Scientist: The target is 3-oxoacyl-[acyl-carrier-protein] reductase from Acetobacteraceae: MNQKYVALVTGANRGIGYSIAKQLIAAGIDVIGTYYTNEAEAQAAKTALSTDTAKLRMLKLDISDYTTFATFTA

The starting antibody Fv, with each chain numbered sequentially, is: VH: EVQLVESGGGLVQPGGSLRLSCAASGFSINDYDMHWVRQAPGKGLEWVASISLLMETISYADSVKGRFTISADTSKNTAYLQMNSLRAEDTAVYYCARDTMYVEGGIVTNFMAYWGQGTLVTVSS VL: DIQMTQSPSSLSASVGDRVTITCRASQSVDDLLAWYQQKPGKAPKLLIYSASNLESGVPSRFSGSRSGTDFTLTISSLQPEDFATYYCQQRFVDPLTFGQGTKVEIK

Predicted structure:
């Protein structure tokens, strides 16, 4: 597992987040994108934007889930 | 509360097999990288294998490639280490560890913040 | 592979002393270095992440620093509960590698 650096983009399933994720992936940067509830939209973004050289992966971020939020903001 | 509980250690003869389990609670194994790290008696820490379901990657130390297989069962929230063709030098306490993601300036880094209690594997004739 | 070389292998110090442990990477690992504390019979505990950031719940007497490929763990005033073995670990590239450990003995 080559764990140098990965960009985090909030709300990457749509809108401005999706556009940022798209630009980062096009630049060859792996991205972890977050989404709140719309898993179908998140999976569509993962499939649409990932390339052989850079991947988008989607992580559900439930703000009501303190454990997940604390892990991200550590 | 995040918890990791290893099990499956024991005494085995050279050439034998064991399967270690790491039962996770307080988080989903889908979201965090999981690792096996071992420590031979009186020795230091040695990384063995990692699985990231999120990034869809698996990696192994050279000393175990072809003999050990890391896997996960998301329905049981459990990671596994299948150890085949065991050798005396595989004798160690085996720890399961979970990463925590640290975020600064939009960049994610990962470090092993949570560890189980360890399970002892002894490979001896 | 990146080798992590710790020094010293062991040391003895008195309560209240300033203790310094070093770790040198054989090539650049950026800031992707962690320090762990391990007491006998226990799992390692993360102390420092990303070379210099203190993990939550770790006493402020612990600190980490980097100069190029040289990393330092400092305990500003050694306490009796700091008797342990300390490991550095790089997380820059697989295989993930630990230093060989530094045993800190009180007295």
């Amino acid at each position: 597992m080559n764990q140098k650096y990965v960009a985090l983009v909030t709300g990457a399933n749509r809108g401005i987040g999706y556009s940022i994720a798209k630009q980062l992936i096009a630049a060859g940067i792996d991205v972890i994108g977050t989404y709140y509830t719309n898993e179908a939209e998140a999976q569509a973004a993962k499939t649409a934007l990932s390339t052989d050289t850079a991947k988008l992966r989607m992580l559900k971020l439930d703000i009501s889930d303190y454990t997940t939020f604390a892990t991200f903001t550590a | 509360e995040v918890q990791l509980v290893e099990s499956g250690g024991g005494l085995v003869q050279p050439g034998g097999s064991l399967r270690l389990s790491c039962a996770a609670s307080g988080f989903s194994i889908n979201d965090y990288d999981m690792h096996w790290v071992r420590q031979a008696p009186g020795k230091g820490l040695e990384w063995v294998a990692s699985i990231s379901l999120l990034m869809e990657t698996i990696s192994y130390a050279d000393s175990v490639k072809g003999r050990f297989t890391i896997s996960a069962d998301t329905s049981k929230n459990t990671a596994y280490l299948q150890m085949n063709s065991l050798r005396a030098e595989d004798t160690a306490v085996y720890y399961c560890a979970r990463d925590t993601m640290y975020v600064e300036g939009g960049i994610v880094t990962n470090f092993m913040a949570y560890w189980g209690q360890g399970t002892l594997v002894t490979v001896s004739s | 592979d990146i080798q992590m070389t710790q020094s010293p292998s062991s040391l003895s110090a008195s309560v209240g002393d300033r203790v310094t442990i070093t770790c040198r990477a054989s090539q650049s690992v950026d800031d992707l270095l962690a320090w762990y504390q391990q007491k006998p019979g226990k799992a390692p505990k993360l102390l420092i992440y990303s070379a210099s950031n203190l993990e939550s719940g770790v006493p402020s007497r612990f600190s980490g620093s980097r100069s190029g490929t040289d990393f330092t763990l400092t305990i500003s005033s050694l306490q009796p509960e700091d008797f342990a073995t300390y490991y550095c670990q790089q997380r820059f590239v697989d295989p993930l590698t630990f230093g060989q450990g530094t045993k800190v003995e009180i007295k």

Colleague: Nothing here is measured; every structure and effect on binding is a model's prediction.

Scientist: Is binding diminished in the heavy V108L mutant?

Colleague: No, it is predicted to be about the same. This CDR-H3 valine makes a backbone hydrogen bond with target V6 and rests against target L8 and I32. Leucine keeps these contacts in a shifted pose, so a slightly larger aliphatic group seems tolerated. The starting design remains the current lead.

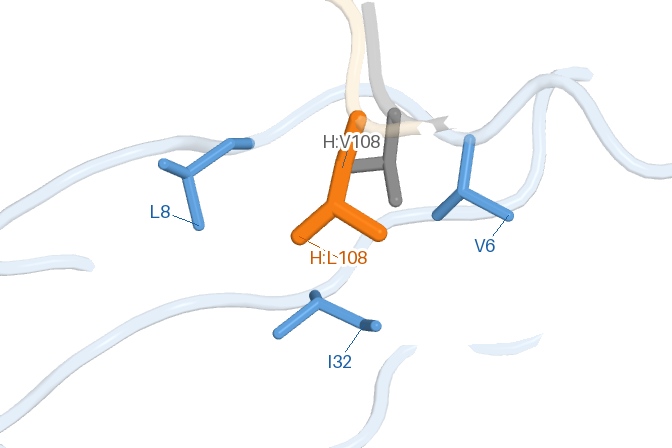
Heavy V108L beside target V6, L8 and I32, with the old side chain gray, the new orange and target residues blue. The close-ups each come from a single predicted structure, whose polar contacts are dashed; some don't hold up in repeat predictions, and the text doesn't count them.

Scientist: Should I prioritize heavy G106L?

Colleague: No, predicted binding falls sharply. The CDR-H3 glycine pairs its backbone with that of target L8, while the mutant cannot be placed reliably. That pairing may need glycine's small size or flexibility.

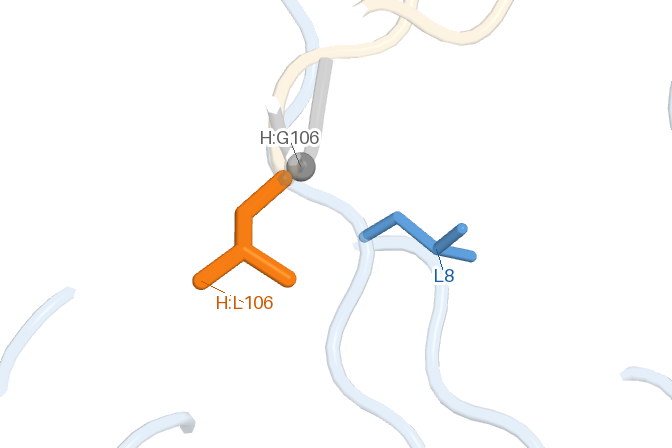
Heavy G106L beside target L8.

Scientist: Is complex formation favoured or disfavoured by heavy M101Y?

Colleague: Disfavoured, in the prediction. This CDR-H3 methionine lies against target L59, and tyrosine leaves the binding mode uncertain. A rigid ring may fit less well than a flexible chain.

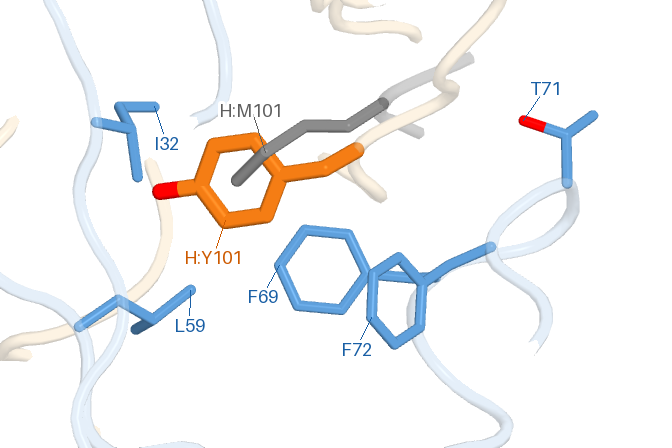
Heavy M101Y with target I32, L59, F69, T71 and F72.

Scientist: Is binding diminished with heavy M101T/light V93N?

Colleague: Yes, it is predicted to be greatly diminished. Short, polar threonine replaces the methionine touching target L59, and asparagine replaces a CDR-L3 valine grazing target N2. No dependable arrangement emerges. Losing methionine is a plausible cause, given the previous mutant, but neither change is isolated.

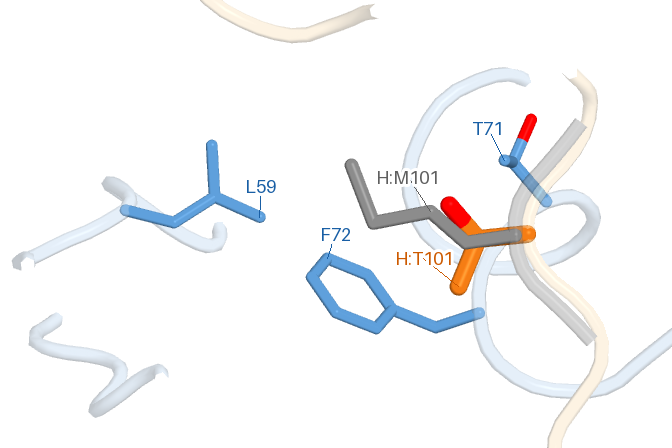
Heavy M101T overlaid on the earlier pose, with target L59, T71 and F72.

Scientist: Does heavy V108W deserve priority?

Colleague: No, computed binding drops steeply. Valine and leucine both fit against target L8 and I32, whereas tryptophan gives no convincing complex. Its bulk probably crowds the backbone pairing with target V6.

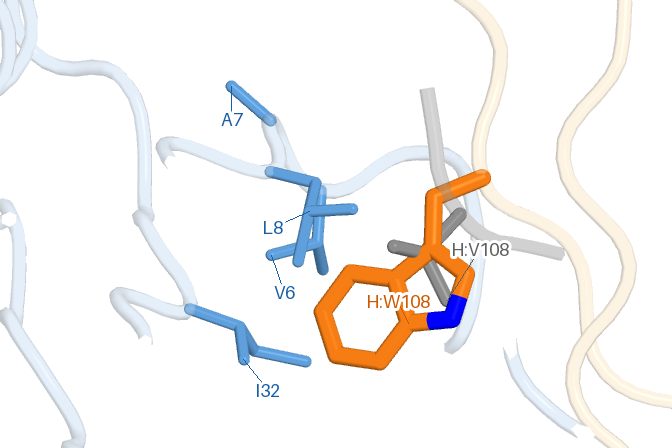
Heavy V108W overlaid on the earlier pose, with target V6, A7, L8 and I32.

Scientist: Does heavy Y32N favour or disfavour the complex?

Colleague: It is predicted to favour it, and becomes the current lead. The CDR-H1 tyrosine only brushes target T68; asparagine sits against it and forms a hydrogen bond. Heavy V2 also reaches target T67, and heavy R98 hydrogen-bonds to that threonine. The smaller polar residue apparently lets this target loop come closer.

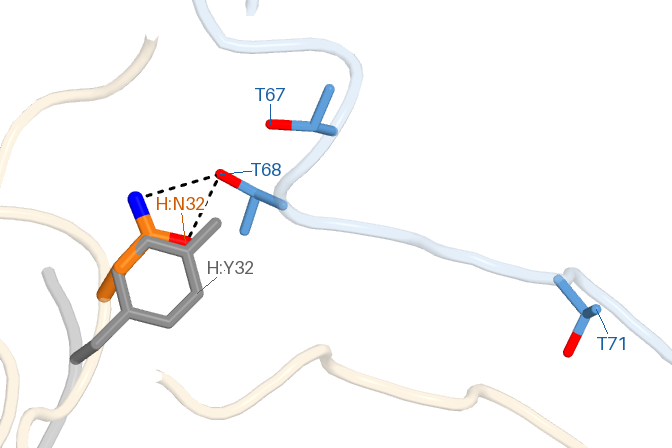
Heavy Y32N with target T67, T68 and T71.

Scientist: Does adding heavy E56R diminish binding?

Colleague: Yes, severely, according to the model. The CDR-H2 glutamate forms salt bridges with target K46 and R57. With arginine there is no trustworthy placement, probably because attraction becomes repulsion.

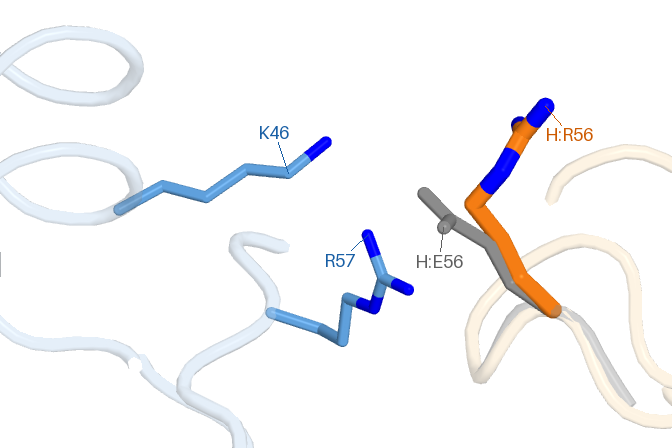
Heavy E56R with target K46 and R57.

Scientist: Should I prioritize heavy D31A/light D31N?

Colleague: Yes, predicted binding rises, and both changes join the current lead. In CDR-H1, heavy D31 touches target L59 but lies near the likewise negative target D65. Alanine removes that charge and only skims the surface. In CDR-L1, light N31 gives up a marginal contact with target Y5. Heavy N32 now bonds to the backbone of target T68, while heavy M101 loses some packing. Reduced repulsion could explain the gain, though neither change can be credited alone.

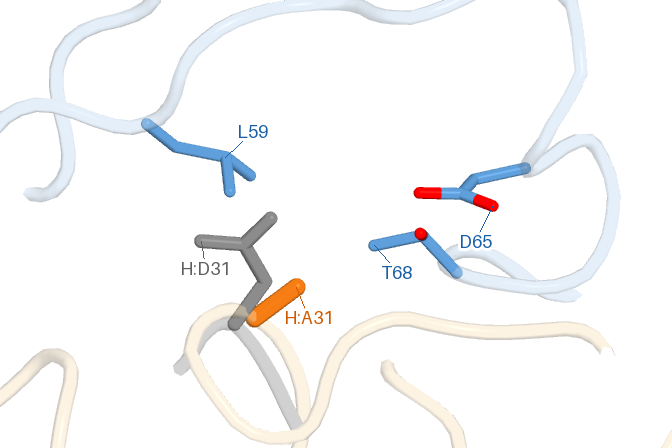
Heavy D31A with target L59, D65 and T68.

Scientist: Is complex formation favoured or disfavoured by light D94E?

Colleague: Neither; modelled formation is essentially unaffected. Neither acidic side chain at this CDR-L3 position steadily engages the target. Light V93 gains a contact with target N2, but the change is not kept.

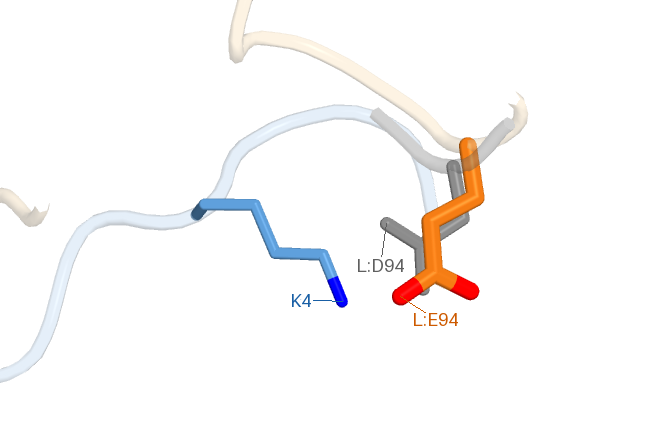
Light D94E with target K4.

Scientist: Is binding diminished in the light V93P mutant?

Colleague: No, it is predicted to be enhanced, making this the current lead. Neither residue holds a contact with the target, yet light D30 gains a salt bridge to target K4, and light F92 settles against that lysine. Proline may shape CDR-L3 so that nearby residues engage better.

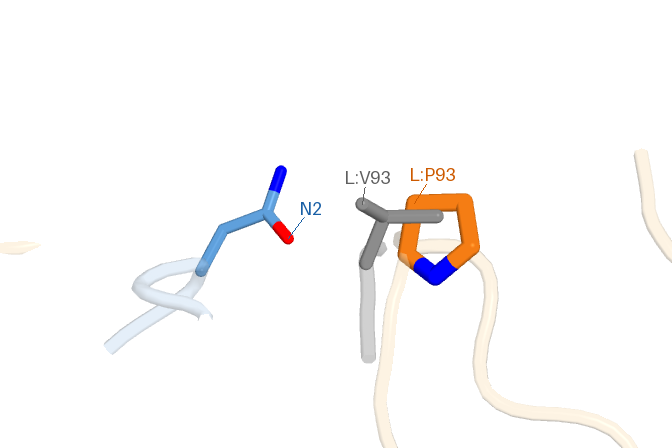
Light V93P with target N2.

Scientist: Should heavy T57V/light D30T be high on my list?

Colleague: No, expected binding falls. Light D30 loses its salt bridge to target K4 and hydrogen bond to target Y5, with threonine bonding to target Q3 instead. Heavy T109 and light L32 also let go of target Y5. In CDR-H2, heavy T57V removes only faint contacts with target M1 and N2. The lost charge pair seems the likelier cause, but the changes come together.

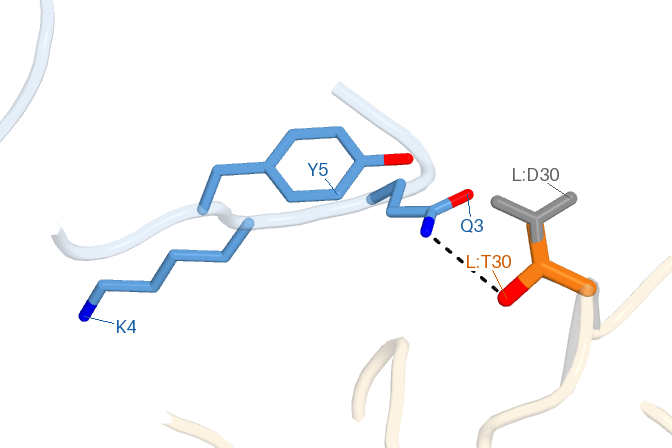
Light D30T with target Q3, K4 and Y5.

Scientist: Does heavy Y102M favour or disfavour complex formation?

Colleague: It strongly disfavours it, in the model. Both residues touch target A70 from CDR-H3, but heavy N32 loses its bond to target T68, and light D30 its salt bridge to target K4. The ring may therefore support the wider binding geometry.

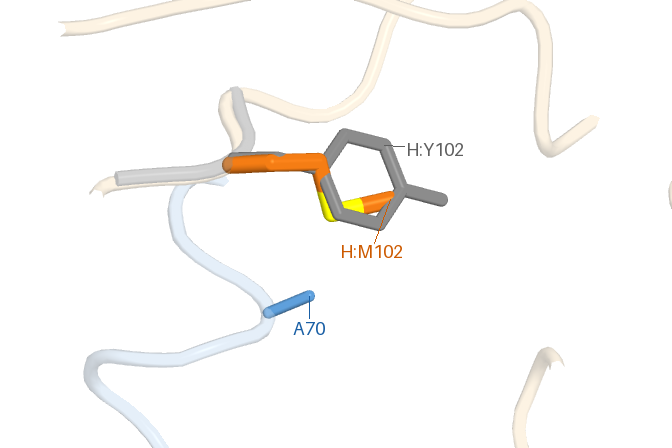
Heavy Y102M beside target A70.

Scientist: Is binding diminished with heavy Y102F?

Colleague: No, predicted binding is about level, and the current lead stays. Phenylalanine retains the contact with target A70. Heavy V103 gains a backbone bond to that alanine, while heavy V108 loses touch with target L8. Set beside methionine, this suggests the ring matters more than the hydroxyl.

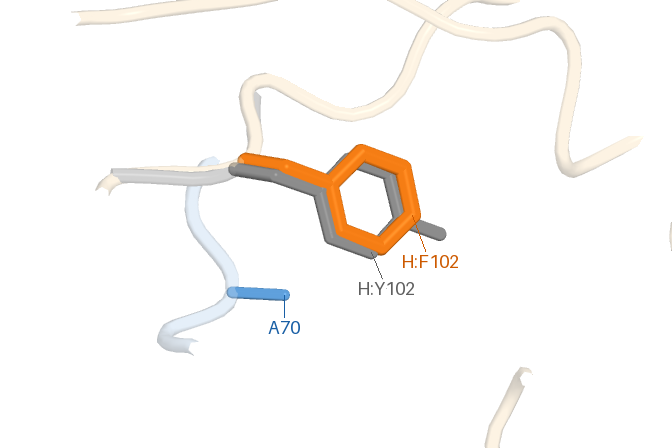
Heavy Y102F beside target A70.

Scientist: Should I prioritize heavy D33P?

Colleague: There is no particular reason to; computed binding hardly moves, so it is not carried forward. This CDR-H1 aspartate only grazes target M1, and proline makes no lasting contact, so little seems at stake.

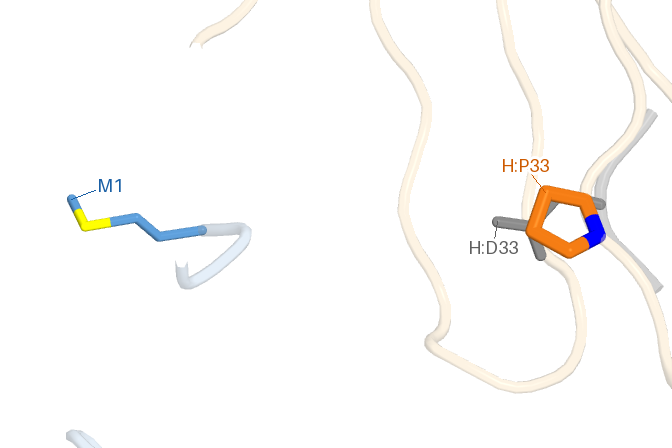
Heavy D33P with target M1.

Scientist: Is the complex favoured or disfavoured by heavy S59D/T100Y?

Colleague: Disfavoured, the model predicts. Heavy T100 in CDR-H3 touches target A70, whereas tyrosine spreads along target T67 to A70 and hydrogen-bonds to the backbone of target Y66, F69 and A70. Heavy S59D, in CDR-H2, drops a slight contact with target M1. Heavy R98 loses a bond to target T67, and heavy Y102 leaves target A70. With so much gained, the contacts do not readily explain the decline, and neither change can be singled out.

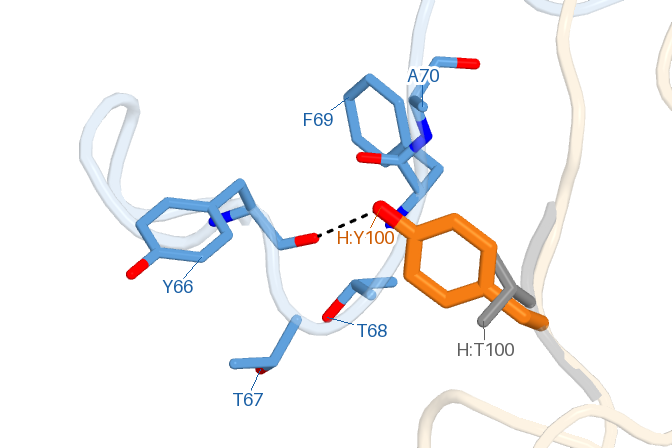
Heavy T100Y with target Y66, T67, T68, F69 and A70.

Scientist: Which design is best overall?

Colleague: The one carrying heavy D31A/Y32N and light D31N/V93P. Its predicted binding is far better than the starting design's, with moderate confidence in the interface. Its sequence is: VH: EVQLVESGGGLVQPGGSLRLSCAASGFSINANDMHWVRQAPGKGLEWVASISLLMETISYADSVKGRFTISADTSKNTAYLQMNSLRAEDTAVYYCARDTMYVEGGIVTNFMAYWGQGTLVTVSS VL: DIQMTQSPSSLSASVGDRVTITCRASQSVDNLLAWYQQKPGKAPKLLIYSASNLESGVPSRFSGSRSGTDFTLTISSLQPEDFATYYCQQRFPDPLTFGQGTKVEIK

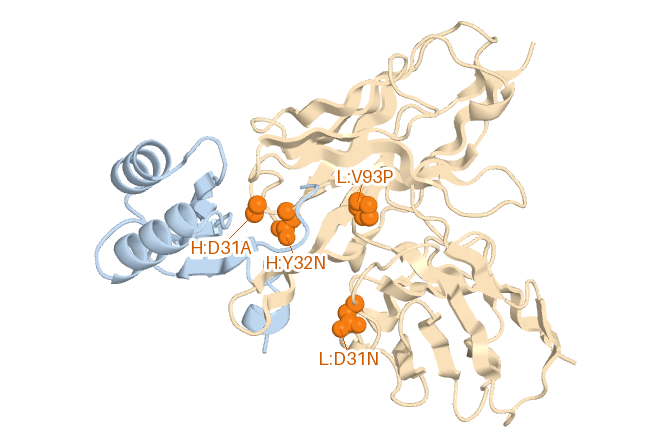
The final complex, with the target pale blue, the binder pale orange and changed side chains as orange spheres.

Scientist: What does this target want from a binder?

Colleague: The predictions favour a CDR-H3 that pairs its backbone with the target strand at V6 and L8, using glycine at heavy 106 and valine or leucine at heavy 108. Along target T67 to A70, they favour asparagine at heavy 32, methionine at heavy 101 and an aromatic ring at heavy 102, supported by hydrogen bonds from heavy R98. Heavy L54 and M55 cover target I32, though alternatives there are unexplored.

Acidic residues suit heavy 56, facing target K46 and R57, and probably light 30, facing target K4. Neutral residues at heavy 31 and light 31 are favoured as a pair, and proline at light 93 appears to help indirectly. The predictions argue against leucine at heavy 106, tryptophan at heavy 108, a positive charge at heavy 56, losing the ring at heavy 102, and assuming that more contacts mean a better design.